Student: A phenylalanine on a loop marks this site on a peptidylprolyl isomerase from Cyanophyceae, and the binder is a nanobody.

The target, possibly one domain of the protein, is: MAASPPFIVINGQQQLSLAQAVRYLQAAGKLDEMIGEILRQFVLDQALGDRAAGQPTGAAVEAAIAHFRQQADLTDPLAFQTWLESQGLDAEALQTQTQRELQLRQLRDRLTEPHLSQYFIERKLDLDQVVLSRLAVGDRDLAEELYQQLLEGASFETLAQDYSQTGDRLFNGMLGLLSRGSLPDALRAAVDAATPGDVLPPLFIEQENLWCVFRLDRVLPATLDHPEVLETLRNELFDQWIMRQLDGLDIEVLVGE

The starting nanobody is: QVQLVESGGGLVQPGGSLRLSCAASGFTFSKYGMIWVRQAPGKGPEWIAYISDKGTEYRDDSTKGRFTISRDNAKNTLYLQMTSLKPEDTALYYCARLGSVYDVGNYRGPGTQVTVSS

The predicted pose of the binder on its target:
Amino acid sequence: MAASPPFIVINGQQQLSLAQAVRYLQAAGKLDEMIGEILRQFVLDQALGDRAAGQPTGAAVEAAIAHFRQQADLTDPLAFQTWLESQGLDAEALQTQTQRELQLRQLRDRLTEPHLSQYFIERKLDLDQVVLSRLAVGDRDLAEELYQQLLEGASFETLAQDYSQTGDRLFNGMLGLLSRGSLPDALRAAVDAATPGDVLPPLFIEQENLWCVFRLDRVLPATLDHPEVLETLRNELFDQWIMRQLDGLDIEVLVGE
Amino acid sequence: QVQLVESGGGLVQPGGSLRLSCAASGFTFSKYGMIWVRQAPGKGPEWIAYISDKGTEYRDDSTKGRFTISRDNAKNTLYLQMTSLKPEDTALYYCARLGSVYDVGNYRGPGTQVTVSS
């Protein structure tokens, strides 16, 4: 067999073929992940070919590249050329890659548009978020006492620093941004009935064996008007479509030399 | 062990820009949401921006779009790009890995001081 062309050159002298690189991934337990990505890219290419997607204009591709260069701080021509070389790309390859990315975004948007409103309804519980603070103690009677002090105007931050047994005490009790769907049912019910600023009655968190007093700091309801929500939902629906395409494939993996 | 180390703070004139970095180690960075928080002298902590493990950002309206959170999971680094800085932005800025109701392992760094003054 003729010598395989090098895939990687080490120290300018040692060479690894693609076949040996694949065997290293197999030895590291990473080959399945790589194959999954290869098949994903194959499915995407088939979808672009089958659907005869419109070609983005050369101007649209140039604009996308210019925007990328600005965002990545690569507007200097020398820095951009150096970056291209670091990626193993030339300008033509970048244009082809960018054109493909724009086509895939158009395909995604077209495929997902009819399903967005219904999918948003299904996902809203998980997409809605709240900001919470927590004070956690091991003793129920202490939790009740601290709750009463909070209702009387005590500083949540001071009590969390002084009494809380969890690491969030280092942030004045701040637990942060949590999905509404990730909350235990009793906590979610209390949060849904509360107003931002409210301190909630003590709740036992069985997994931590702790009594917690929460404060609802903020409510962040999801809407389709938010571009980040829309982008998330489109990507999730597109991934589901891709997985359905992958499930239809009959795959045999053959690792050669 | 979990470590978060902030950098990039300093003295800047009003209207200026800074980019804060938070280097993370000791945990699988890509699996956690991350937050930037600031604390001015004599005030409680104020969250600024959160970024999920999937890269979705949520910003507090108080910065009015002047601050942008981002992450580079390959470099285990969290960023905060601040623009149009005002004297009221003067604070200690720190990053944190936040837990959940079921995960009490919240961690923060020591912070980096940002001072906006002429």

How do they meet?

Tutor: That phenylalanine, the target's Phe171, lies against the binder's Tyr94, Ala96, Leu98 and Arg108. The binder's CDR2 loop covers target Leu177, while CDR3 reaches Arg134 and Pro184. All structures and binding effects here are computed, and none is measured. Numbering runs sequentially along each chain, without an antibody scheme; every residue we discuss above 118 is the target's, and the rest are the binder's.

Student: What does Y102R do? The binder's Tyr102, in CDR3, rests on target Pro184 and Gln207.

Tutor: It is predicted to be harmless but brings no gain, so the start remains the running best. Arginine reaches the same two residues, suggesting that its long chain can stand in for the ring.

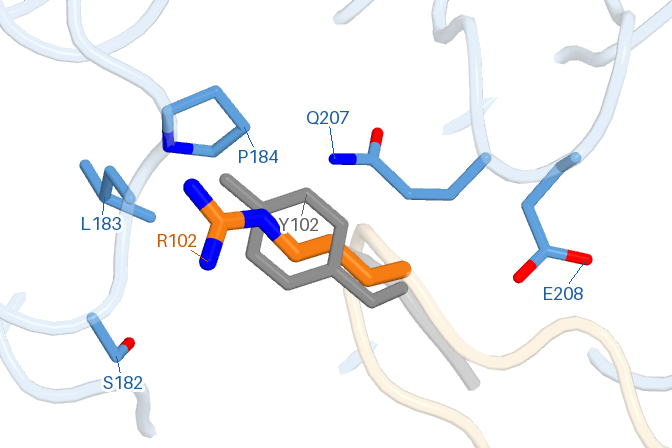
Y102R near target Pro184 and Gln207, with the old side chain gray, the new one orange and target residues blue. Each close-up shows one of several predicted models, with close polar atoms joined by dashes; the text counts only contacts that most of the models share.

Student: In CDR2, Tyr58 leans on the target's Leu177. How does Y58W fare?

Tutor: Predicted affinity is about the same, and the swap is not kept. The tryptophan cannot be placed reliably, so I can only infer that another bulky side chain is tolerated.

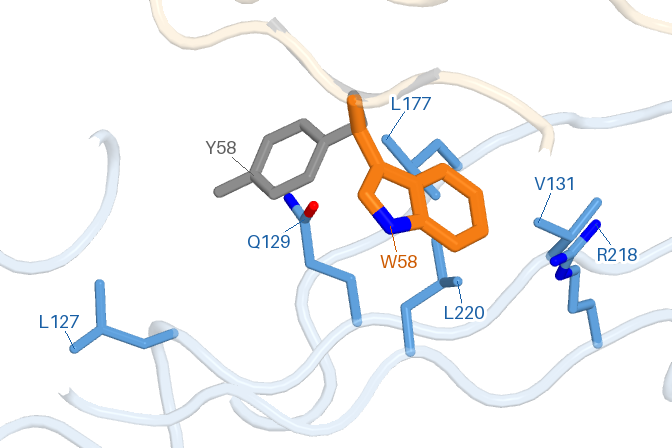
Y58W laid onto the earlier design's pose, near target Val131, Leu177 and Arg218.

Student: And I35W, in CDR1, where isoleucine touches the target's Met174?

Tutor: This mutant is level with the running best, so Ile35 stays. Tryptophan contacts Gly176 instead, and the binder's Val101 picks up target Ile205. The changes may simply offset one another.

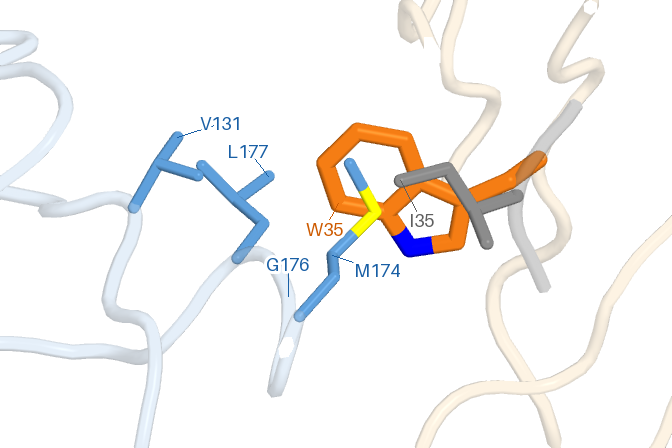
I35W beside target Met174, Gly176 and Leu177.

Student: Back at Tyr58 and its contact with target Leu177, what about Y58S?

Tutor: The modelled interaction gets weaker, and the swap is dropped. No dependable structure emerges, but since tryptophan is tolerated, serine may be too small and polar to cover that leucine.

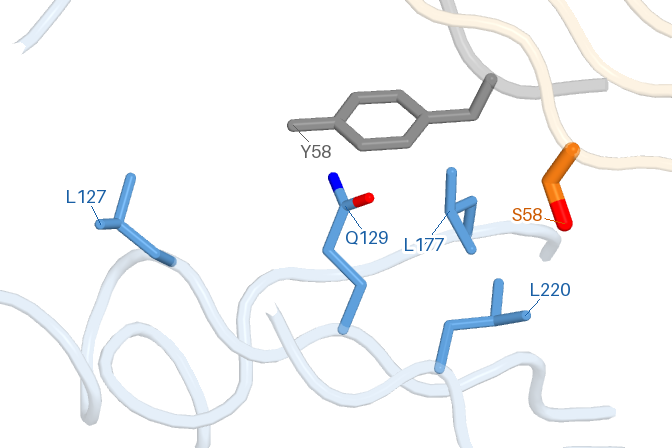
Y58S near target Gln129 and Leu177.

Student: L98V shortens a CDR3 residue that sits against the target's Phe171. What follows?

Tutor: Predicted affinity increases, making this the running best. Valine only grazes target Leu175 and Gly176, but the binder's Tyr102 gains Ile205, and the backbone of Asp103 forms a hydrogen bond to Arg134. The smaller side chain probably lets the rest of the loop settle against the target.

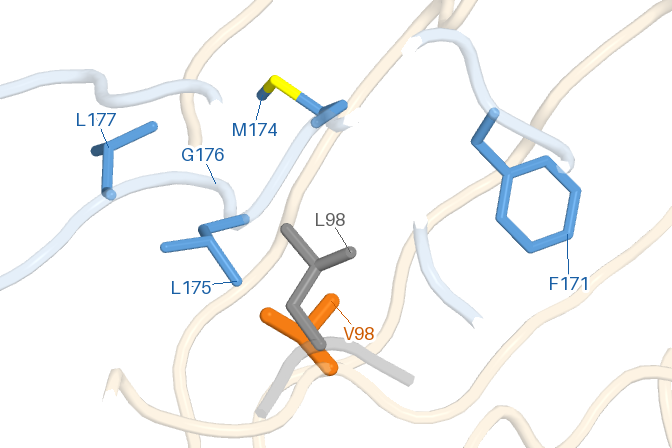
L98V among target Phe171, Leu175 and Gly176.

Student: With Val98 carried forward, Tyr102 touches Pro184, Ile205 and Gln207, and Asp103 has that backbone bond. What do Y102F and D103A do together?

Tutor: The pair is predicted to be harmful and is set aside. Its geometry is uncertain. One swap removes a hydroxyl and the other a negative charge, and this mutant alone cannot tell us which matters.

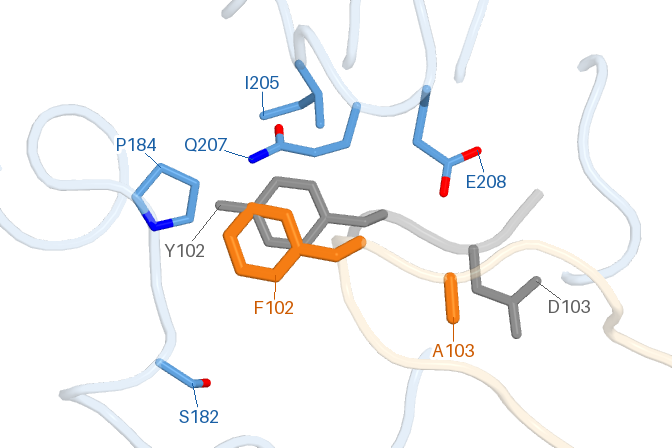
Y102F and D103A near target Pro184, Ile205 and Gln207.

Student: Then what about Y102F alone, starting from those same tyrosine contacts?

Tutor: It is also inferior by the score, so losing the hydroxyl is enough to carry a cost, and tyrosine stays. There is no trustworthy pose to inspect. Because arginine is tolerated in the starting design, I suspect this position favors a polar tip, which would suit the neighboring target Gln207.

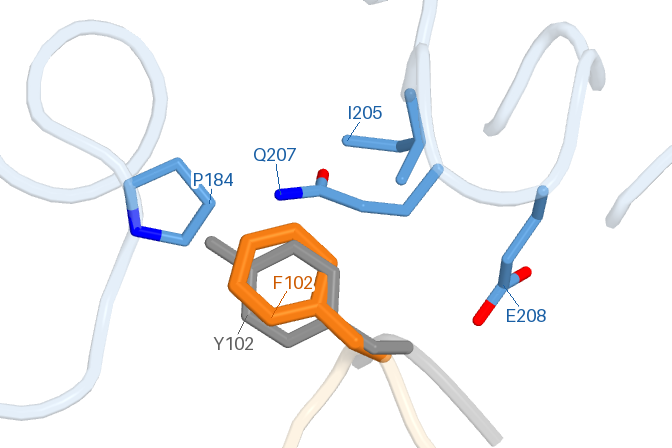
Y102F beside target Pro184, Ile205 and Gln207.

Student: Val104 in CDR3 contacts target Thr166 and Glu208, and its backbone bonds to that of Gly167. How does V104A compare?

Tutor: The modelled interaction hardly changes, and the running best stands. Alanine touches only Thr166. The binder's Asp103 moves its backbone bond from Arg134 to Glu208, and Tyr102 loses Ile205. The loop seems able to rearrange around a smaller residue here.

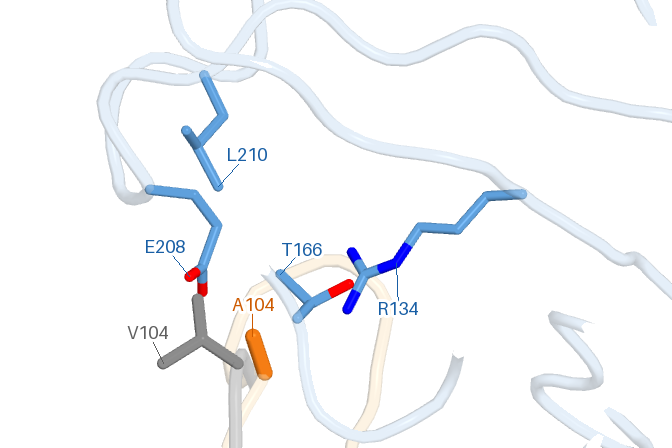
V104A near target Thr166 and Glu208.

Student: Y50F removes a hydroxyl in CDR2, where Tyr50 lies on the target's Leu177. Does it matter?

Tutor: The swap is predicted to be harmless, though it is not adopted. Phenylalanine keeps the Leu177 contact, so in this design the ring appears to do the work.

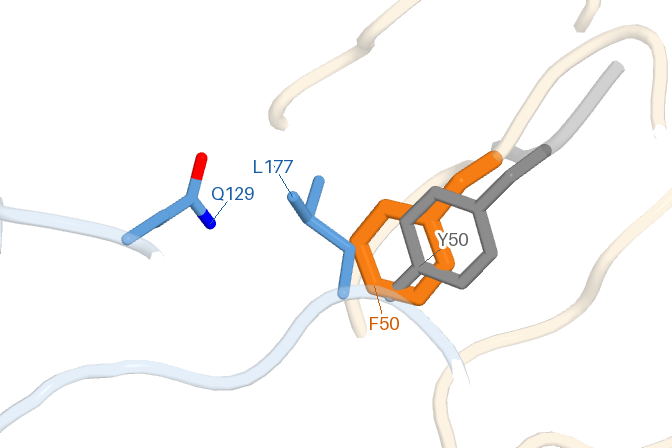
Y50F beside target Gln129 and Leu177.

Student: Val101 in CDR3 nestles against target Pro184 and Phe214, with a backbone hydrogen bond to Arg134. What happens with V101Y?

Tutor: It is predicted to destabilize the complex, so valine is retained. Where the tyrosine would sit is unclear, but its ring may be too large for a hydrophobic spot that accommodates valine.

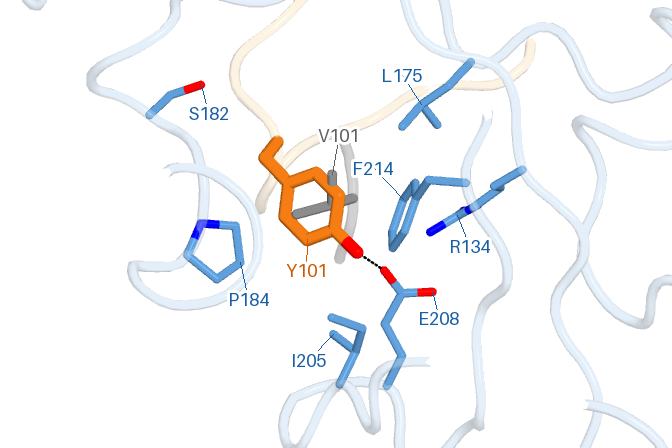
V101Y among target Arg134, Pro184 and Phe214.

Student: And A96F, at the base of CDR3, where alanine meets the target's Phe171?

Tutor: Predicted affinity decreases, and Ala96 stays. The model offers no reliable arrangement. Aromatic rings can stack well, but they need room, and alanine may already fill the space available.

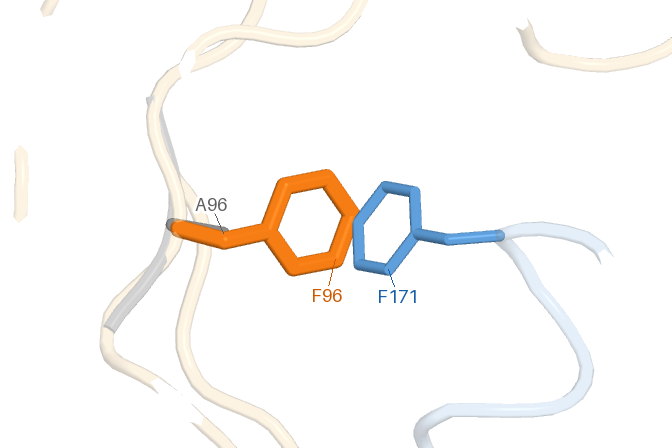
A96F laid onto the earlier design's pose, beside target Phe171.

Student: Ser100 in CDR3 only brushes target Arg134, Leu175 and Leu178. What does S100G do?

Tutor: The modelled interaction gets much stronger, and this mutant becomes the running best. Glycine skims the same residues just as lightly, so its contacts do not explain the gain. It can adopt backbone angles that are unfavorable for serine, which might relieve strain in the loop.

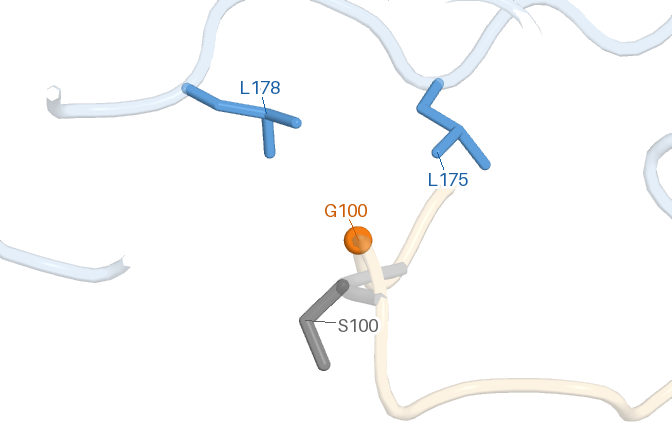
S100G near target Leu175 and Leu178.

Student: Now with Val98 and Gly100 in place, Y102R comes with N106I. In CDR3, Tyr102 touches target Pro184, Ile205 and Gln207, while Asn106 touches Gly167. What is the result?

Tutor: This mutant is far inferior by the score and is discarded. Arginine keeps only Gln207, while isoleucine contacts Gly167, Leu170 and Phe171. Elsewhere, the binder's Val101 gains Leu187, and Val98 loses a contact with Phe171 that it has in the running best. Isoleucine may disturb the fit around Phe171, but the earlier neutral result for Y102R comes from a different background, so neither swap can take the blame alone.

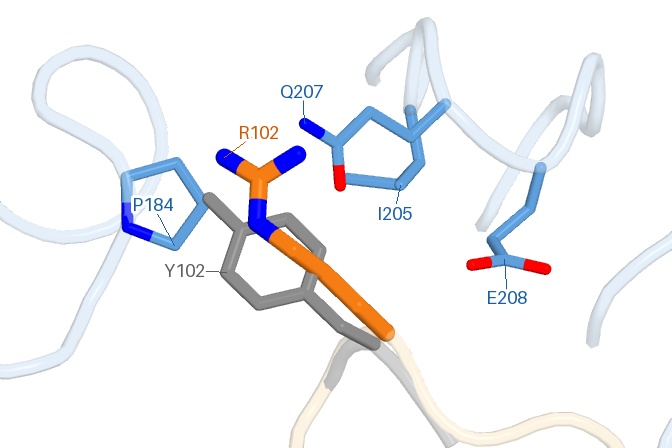
Y102R near target Pro184, Ile205 and Gln207.

Student: What about V101D with V104Q? Val101 rests on Pro184 and bonds through its backbone to Arg134, while Val104 still meets Thr166, Gly167 and Glu208.

Tutor: Predicted affinity decreases sharply, and neither swap is kept. No convincing pose is available. Placing a charge against a hydrophobic patch is a plausible cost at position 101, even with Arg134 nearby, although the glutamine could contribute too.

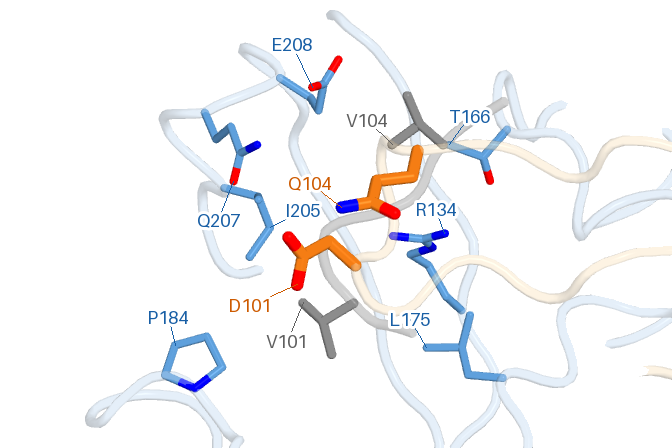
V101D and V104Q laid onto the earlier design's pose, near target Arg134, Thr166, Pro184 and Glu208.

Student: Another mutant combines Y58L and V104L. Tyr58 now lies against target Val131, Met174, Leu177 and Arg218, and Val104 has the contacts just described. How does it do?

Tutor: Together they are predicted to stabilize the complex, and both join the running best. Leu58 touches just Val131, while Leu104 keeps Glu208 and the backbone bond with Gly167. The binder's Val101 gains Ile205, and Asn106 trades its packing against Gly167 for a hydrogen bond to that residue's backbone. The benefit may come from better seating of CDR3, but it cannot be assigned to either leucine.

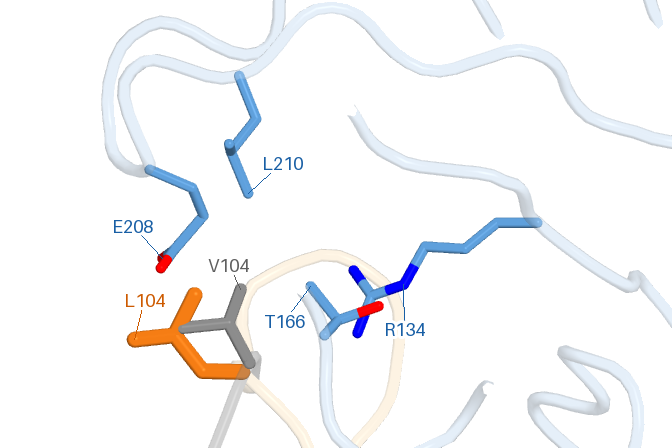
V104L near target Thr166, Glu208 and Leu210.

Student: Ser52 in CDR2 makes only glancing contact with the target's Leu177. What does the extra methyl group of S52T do?

Tutor: It is predicted to be very harmful, so serine stays. Threonine scarcely reaches Leu177 either, but contacts change elsewhere. The binder's Ile35 and Trp47 lose Phe171, and Tyr50 loses a hydrogen bond to the backbone of Leu177. In exchange, Leu58 reaches Leu177, the backbone of Pro45 bonds to Asn172, and Tyr94 bonds to the backbone of Leu170. The branched side chain may shift the nanobody enough to loosen its hold around Phe171.

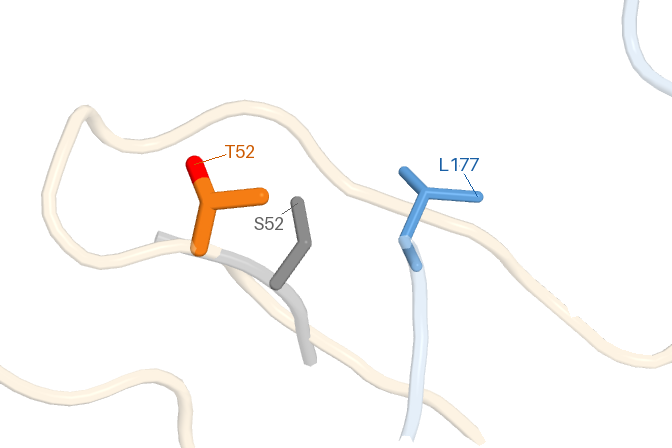
S52T beside target Leu177.

Student: Which design is best overall?

Tutor: The one carrying Y58L, L98V, S100G and V104L. It is far superior to the start by the score, and its interface is predicted with moderate confidence.

Its sequence is: QVQLVESGGGLVQPGGSLRLSCAASGFTFSKYGMIWVRQAPGKGPEWIAYISDKGTELRDDSTKGRFTISRDNAKNTLYLQMTSLKPEDTALYYCARVGGVYDLGNYRGPGTQVTVSS

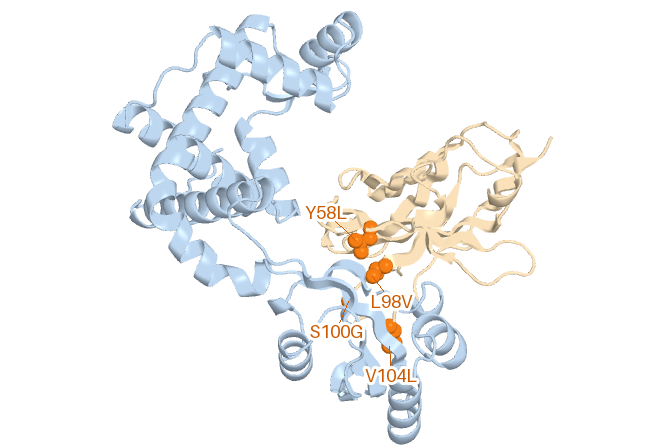
The final complex, with the target pale blue, the binder pale orange and the side chains that differ from the start as orange spheres.

Student: So what does this target want from a binder?

Tutor: The predictions favor a hydrophobic cradle for its Phe171, formed by the binder's Ile35, Val37, Trp47, Ala96 and Val98, with alanine preferred to phenylalanine at 96 and valine to leucine at 98. Around the target's Leu177 and Val131, they favor an aromatic ring at binder position 50, serine at 52 and a sizeable, mostly nonpolar residue at 58.

In CDR3, they favor glycine at 100, a compact hydrophobic residue at 101 and tyrosine at 102, the last two covering target Pro184 and Ile205. The loop's backbone supplies hydrogen bonds to Arg134 and Gly167, and position 104 accepts nonpolar side chains of several sizes.

They argue against large rings at 96 or 101, serine at 58, threonine at 52 and phenylalanine at 102, as well as the pairs V101D with V104Q and Y102R with N106I. Positions 52 and 100 deserve particular care: they hardly touch the target, yet small changes there have large predicted effects.